The starting design is a 74-residue minibinder directed at a serine acetyltransferase from Micrococcaceae. It rests two helices against a largely hydrophobic, helical face of the enzyme. Structures and changes in binding throughout come from computation, not experiment.

Target: MNGISAEVYERVDATNITFGIISSTRTDFLDEYLNLIPLGQLHSLAHRYHVEKLNVGAGFIARYIRKRFGSVLPPAVDLSGARFAYGCISTVINKNAVIGSGVTIGQNVTIGGRNGLSPVIEDGVWIGAGAVVLGARIGANSTIGANAVVTKDLKPDSVVVTPRFRELGS

Starting design: MKKIKLEYTSDDKRYTLEAYLNDDGNIVVKVYNHKDGSETVITVSKDEFIENEDELKKFGIPDLVFVKILLFLD

Folding the sequences together gives this model.
Amino acid sequence: MNGISAEVYERVDATNITFGIISSTRTDFLDEYLNLIPLGQLHSLAHRYHVEKLNVGAGFIARYIRKRFGSVLPPAVDLSGARFAYGCISTVINKNAVIGSGVTIGQNVTIGGRNGLSPVIEDGVWIGAGAVVLGARIGANSTIGANAVVTKDLKPDSVVVTPRFRELGS
Amino acid sequence: MKKIKLEYTSDDKRYTLEAYLNDDGNIVVKVYNHKDGSETVITVSKDEFIENEDELKKFGIPDLVFVKILLFLD
Repeated sequence: MNGISAEVYERVDATNITFGIISSTRTDFLDEYLNLIPLGQLHSLAHRYHVEKLNVGAGFIARYIRKRFGSVLPPAVDLSGARFAYGCISTVINKNAVIGSGVTIGQNVTIGGRNGLSPVIEDGVWIGAGAVVLGARIGANSTIGANAVVTKDLKPDSVVVTPRFRELGS
Repeated sequence: MKKIKLEYTSDDKRYTLEAYLNDDGNIVVKVYNHKDGSETVITVSKDEFIENEDELKKFGIPDLVFVKILLFLD
């Protein structure tokens, strides 16, 4: 799909499409199955329109992303260094966020502000599905586990996980 | 010359859309209506096309088709 004309993109080959609900490697396959365009490509275009002050075009793409993916990815935020796991479905990013290179962002992630502080995600950070980062600087190469809530700065190479689950009534 | 060619349905009518950049650097969009055999041709600058969502809705162009054309222009 990368750089291929739209006529090639519209070609649907059901024999190359395998629906898998448990594999992270299925993100590109799902986009091909639905004849959809990858999220990163869409956002990069919106960001470039924003930089060029083509605000109607940038806004259209942002609304299209929200309608199709449930995600809020502001055109003002440079996400060129980010990799989107699981299509970044339902991920919300604050317009003042700073996102470094080699950052992986899962689905259902919130990267928000807190108390007037904007989030900063340094290079190489991995943000697991459902994680919440509010107004914090996340040091380089840190890992934020699934559903973890981070409201304070993290040093580089930190690993943050949720508390262990507790089984009730057993 | 690179061009994009798409088919879509709007209001139960089938259309063929073709778009390309002409020698002046403007985008040409041709929309053929298979029901009545008519063709609409739009020629505008790239920036005007990018900023012209509302006018494109008048021709029944779906959001996905518009997105594909925007990516083609990039």

The binder's first helix lies against target Tyr49, Leu54 and Val56 and reaches Phe60. Its second helix sets Phe66, Val67, Leu70 and Leu71 on a patch that includes target Ile37, Leu45, Phe60, Ile61 and Tyr64. Binder Glu53, Lys68 and Asp74 form salt bridges with target Arg63, Glu10 and Arg48, respectively. Each step alters the reference, meaning the best design so far, which is initially the starting design.

The first substitution, D74K, reverses the side-chain charge at the binder's C-terminus, where Asp74 packs against target Leu45 and pairs with Arg48. The takeaway is that predicted binding deteriorates sharply. No reliable arrangement of the complex emerges, plausibly because lysine replaces an attraction to Arg48 with a repulsion.

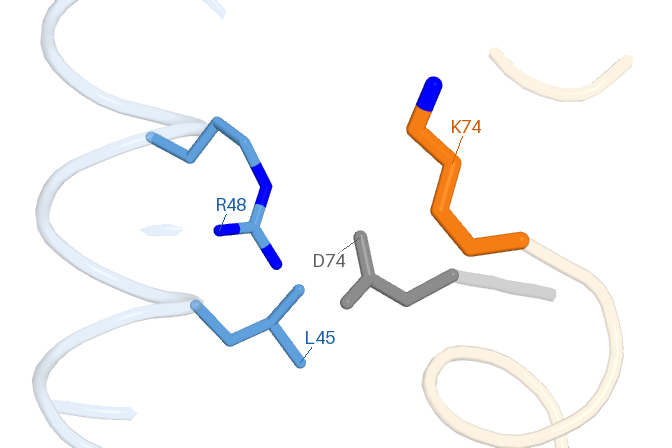
D74K is laid onto the reference pose near target Leu45 and Arg48, with the old side chain gray, the new one orange and target residues blue. The close-ups each come from a single predicted structure, whose polar contacts are dashed; some don't hold up in repeat predictions, and the text doesn't count them.

E51L puts a hydrophobic side chain in the first helix. Binder Glu51 lies against target Leu54 and Val56 and hydrogen-bonds to the backbone of Asn55, Val56 and Gly57. Predicted binding after E51L is far worse than that of the reference, and the binder cannot be placed with confidence. Leucine might suit the nonpolar neighbors, but its side chain cannot make hydrogen bonds.

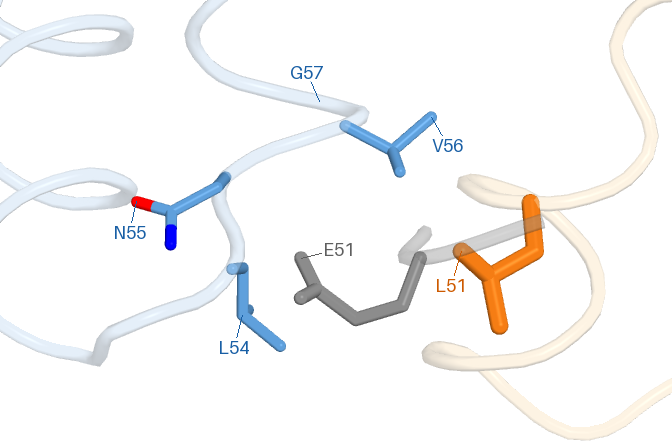
E51L is shown with target Leu54, Asn55, Val56 and Gly57.

E51D keeps the carboxylate that meets this stretch of target backbone but shortens the side chain by a methylene group. In this variant, modelled recognition of the target is much poorer than in the reference, with no dependable pose. Charge alone seems insufficient: glutamate's length probably both delivers the carboxylate and supplies the packing surface.

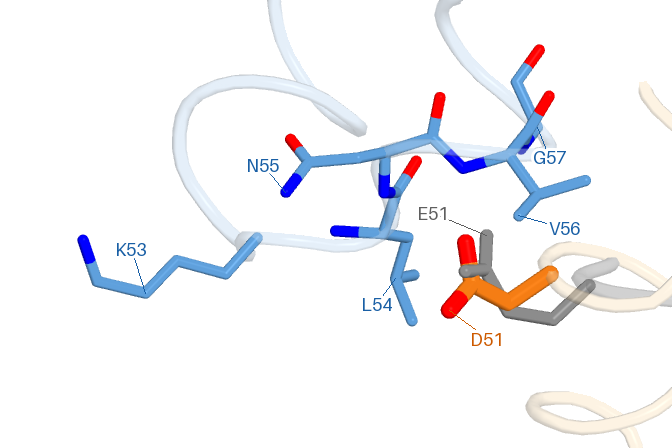
E51D is laid onto the reference pose beside target residues Lys53 to Gly57.

D74I exchanges the aspartate beside target Leu45 and Arg48 for a branched hydrocarbon. If it goes ahead, the reference is expected to remain by far the better binder. The variant finds no convincing position on the target. Isoleucine carries no positive charge, so losing the salt bridge may be damaging even without repulsion.

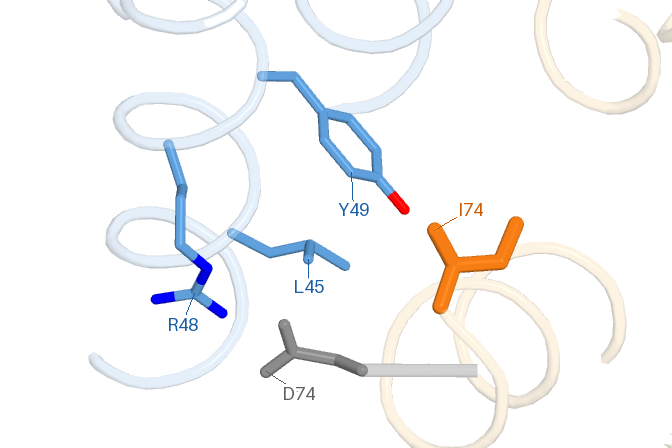
D74I is laid onto the reference pose near target Leu45, Arg48 and Tyr49.

D74L replaces the same Arg48 partner with leucine, which branches farther from the backbone and resembles aspartate in shape. Against the reference, it likely loses on binding by a wide margin. Its placement is uncertain, suggesting that a similar outline cannot stand in for the charge.

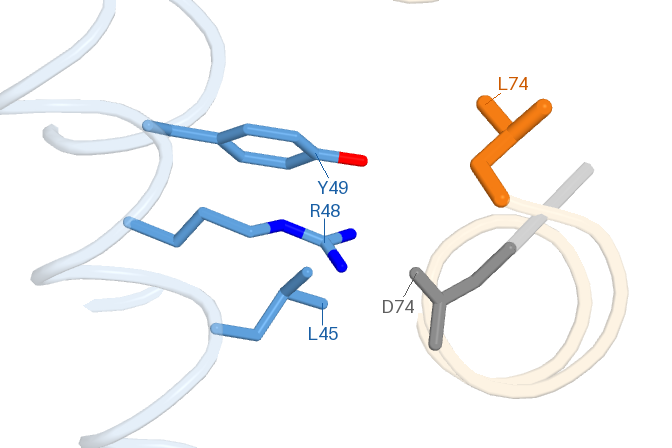
D74L is shown with target Leu45, Arg48 and Tyr49.

D74Y offers an aromatic ring and a hydroxyl in place of the aspartate's contacts with target Leu45 and Arg48. Here the computed result is a steep decline in binding, again without a trustworthy pose. Tyrosine can in principle stack against arginine, but all four replacements lack the negative charge, which is the simplest explanation for their shared result.

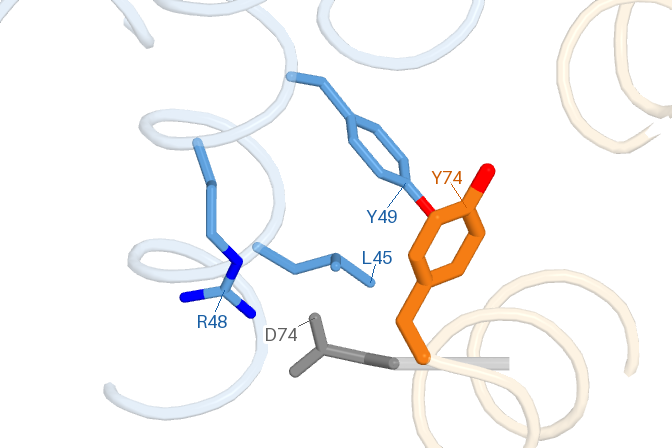
D74Y is laid onto the reference pose near target Leu45, Arg48 and Tyr49.

I4V trims a methylene group from the binder's first strand, where Ile4 makes no consistent contact with the target. Binding after I4V is predicted to fall far below that of the reference, and no well-defined complex results. The contacts do not explain so large an effect.

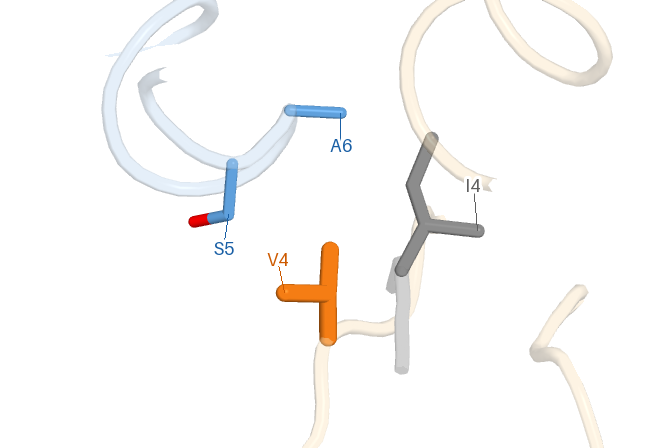
I4V is laid onto the reference pose near target Ser5 and Ala6.

F66M changes a second-helix residue that packs against target Phe60, trading a rigid ring for a flexible chain. In this variant, predicted recognition is much weaker than in the reference. The binder has no secure placement, perhaps because methionine, although hydrophobic, cannot reproduce the fit of one aromatic ring against another.

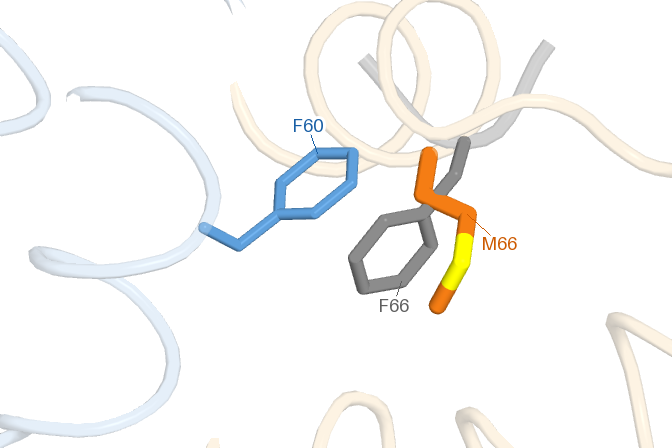
F66M is laid onto the reference pose beside target Phe60.

I4P introduces proline at the first-strand position where isoleucine has no lasting target partner. With this substitution, the reference is expected to be much the better binder, and the variant's pose is unresolved. Proline disrupts strands, but strand-friendly valine also fares badly, so the shared cause may be the loss of isoleucine's own packing within the binder.

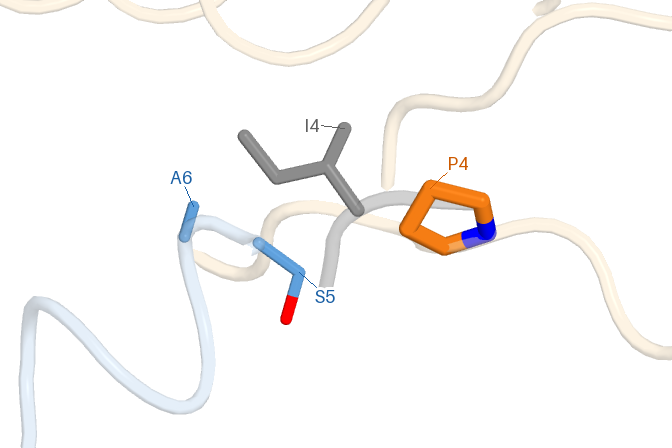
I4P is laid onto the reference pose near target Ser5 and Ala6.

E51K places a long, positive side chain where glutamate bonds to the backbone of target Asn55, Val56 and Gly57. Against the reference, it likely loses heavily on binding, and no credible pose is found. Lysine's amino group donates hydrogen bonds rather than accepting them. Together with leucine and aspartate, it suggests that this site needs an acceptor with glutamate's reach.

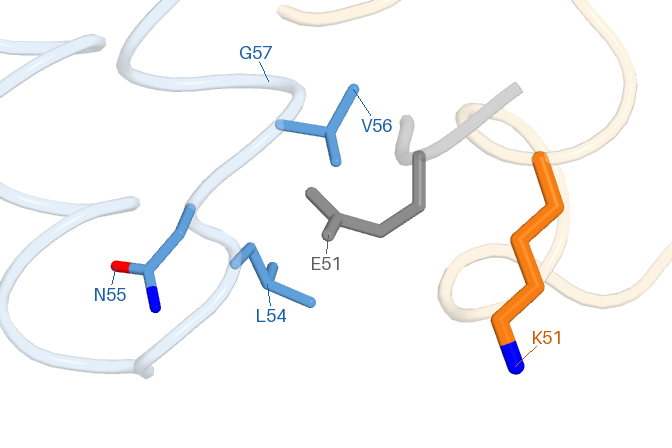
E51K is laid onto the reference pose beside target Leu54, Asn55, Val56 and Gly57.

K5Q removes a positive charge from the first strand, where binder Lys5 only grazes target Glu10. The upshot is that modelled binding deteriorates greatly, leaving the binder's position in doubt. Weaker electrostatic attraction could contribute, though such a faint contact hardly accounts for the result.

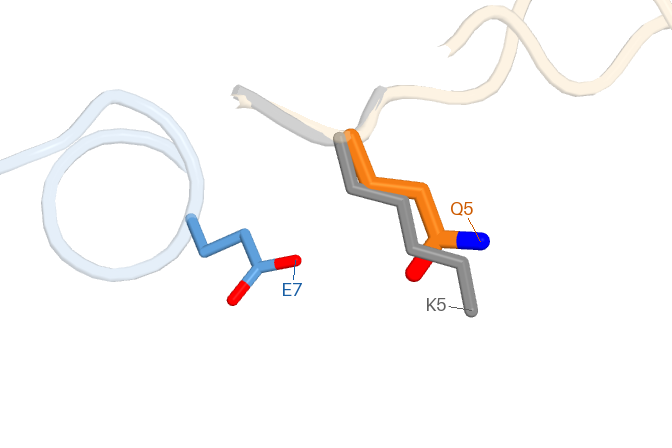
K5Q is laid onto the reference pose near target Glu7.

I27V shortens a side chain in the binder's third strand that has no steady contact with the target. Predicted binding after I27V is better than that of the reference. Val27 also stays clear of the target, but the pose shifts and binder Val67 loses its contact with target Ile37. The benefit is presumably indirect, perhaps through altered packing within the binder. I27V is carried forward in the new reference.

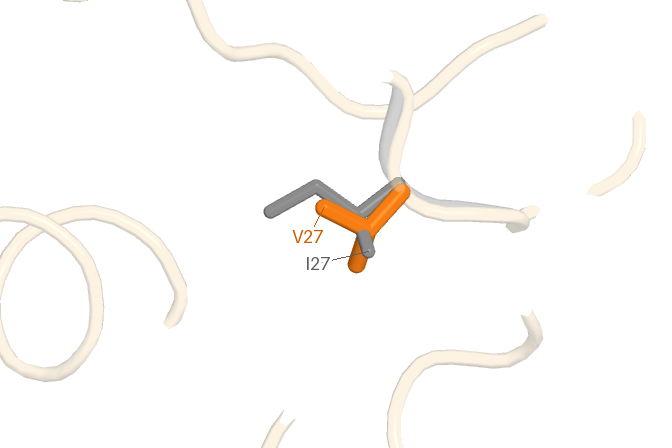
I27V is shown with the old binder laid onto the new pose and no target residue close enough to draw.

K68R keeps a positive charge in the second helix. In the present reference, binder Lys68 merely brushes target Ile37. In the variant, computed recognition of the target is about equal to that of the reference. The pose shifts, and Arg68 forms a salt bridge with target Glu10 and packs against Ile37. These contacts suit a long, basic side chain yet bring no clear net gain, so lysine is retained.

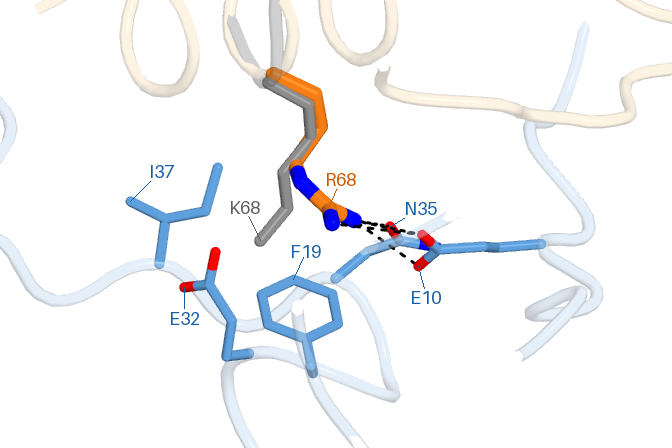
K68R is shown with the old binder laid onto the new pose, among target Glu10, Phe19, Glu32, Asn35 and Ile37.

I50M replaces the first-helix isoleucine that packs against target Tyr49 and Leu54. If it goes ahead, the reference is predicted to bind far better than the variant, which yields no reliable pose. The site may need a compact, branched shape that the more flexible methionine cannot supply.

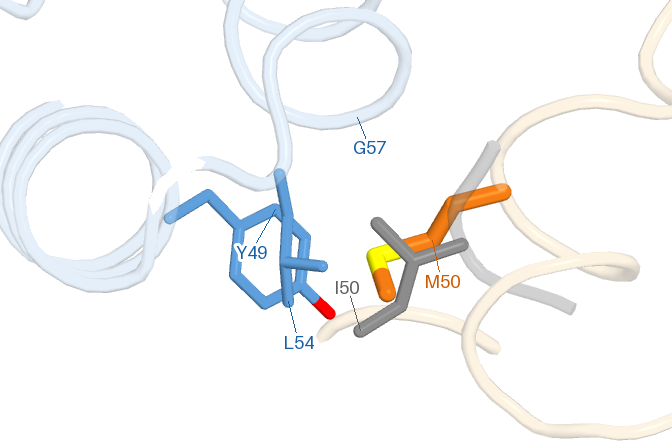
I50M is shown with target Tyr49, Leu54 and Gly57.

N52S puts a smaller polar residue in the first helix, where binder Asn52 has no persistent target contact. Against the reference, it likely wins on binding. Ser52 makes no steady contact either. The pose shifts, and neighboring Glu51 gives up its hydrogen bond to the backbone of target Asn55. The local contacts do not explain the gain, which may come from how the binder as a whole settles. N52S is kept.

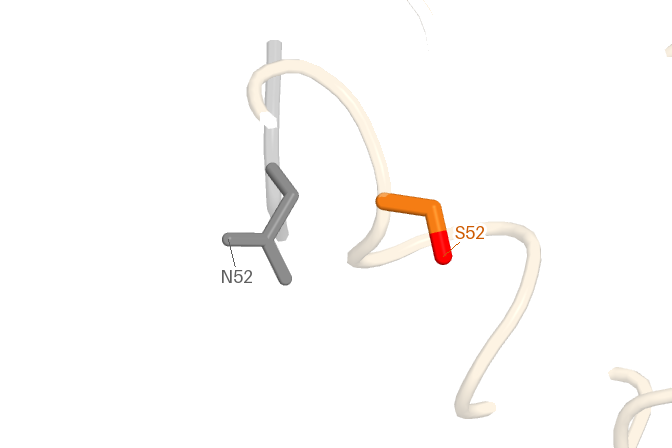
N52S is shown with no target residue close enough to draw.

The best design overall is I27V/N52S, whose predicted binding is far better than that of the starting design and whose interface is modelled with confidence.

Final design: MKKIKLEYTSDDKRYTLEAYLNDDGNVVVKVYNHKDGSETVITVSKDEFIESEDELKKFGIPDLVFVKILLFLD

Most of the original helical contacts are present, including binder Val67 on target Ile37 and the salt bridge from binder Lys68 to target Glu10. The binder's first strand now also runs along a target strand. Binder Lys3 makes backbone-to-backbone hydrogen bonds with target Asn16 and Thr18, and Lys5 does so with Thr18 and Gly20. Binder Ile4 packs against target Thr18, and binder Leu64 against target Ile22, Tyr33 and Ile37.

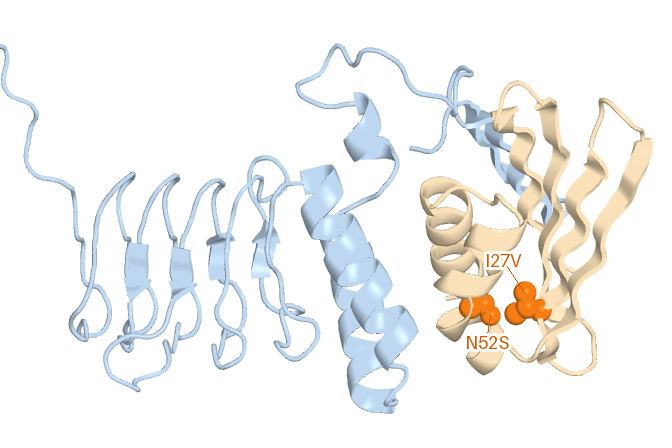
The final complex is shown with the target pale blue, the binder pale orange and the side chains that differ from the start as orange spheres.

For this target, the predictions favor a hydrophobic center edged by well-placed acids. In the binder, that means branched Ile50 against target Tyr49 and Leu54, aromatic Phe66 against target Phe60, a full-length glutamate at 51 for the target backbone at Val56 and Gly57, and aspartate at 74 for target Arg48. Binder Glu53, Leu64, Val67, Leu70 and Leu71 also carry the modelled interface, although none was varied. Binder position 68 accepts lysine or arginine, while the first strand does best with Ile4 and Lys5 intact.

The predictions argue against removing either tested acid, shortening Glu51, or substituting methionine at 50 or 66. They favor the smaller Val27 and Ser52, which appear to help the binder settle on the target without steadily touching it themselves.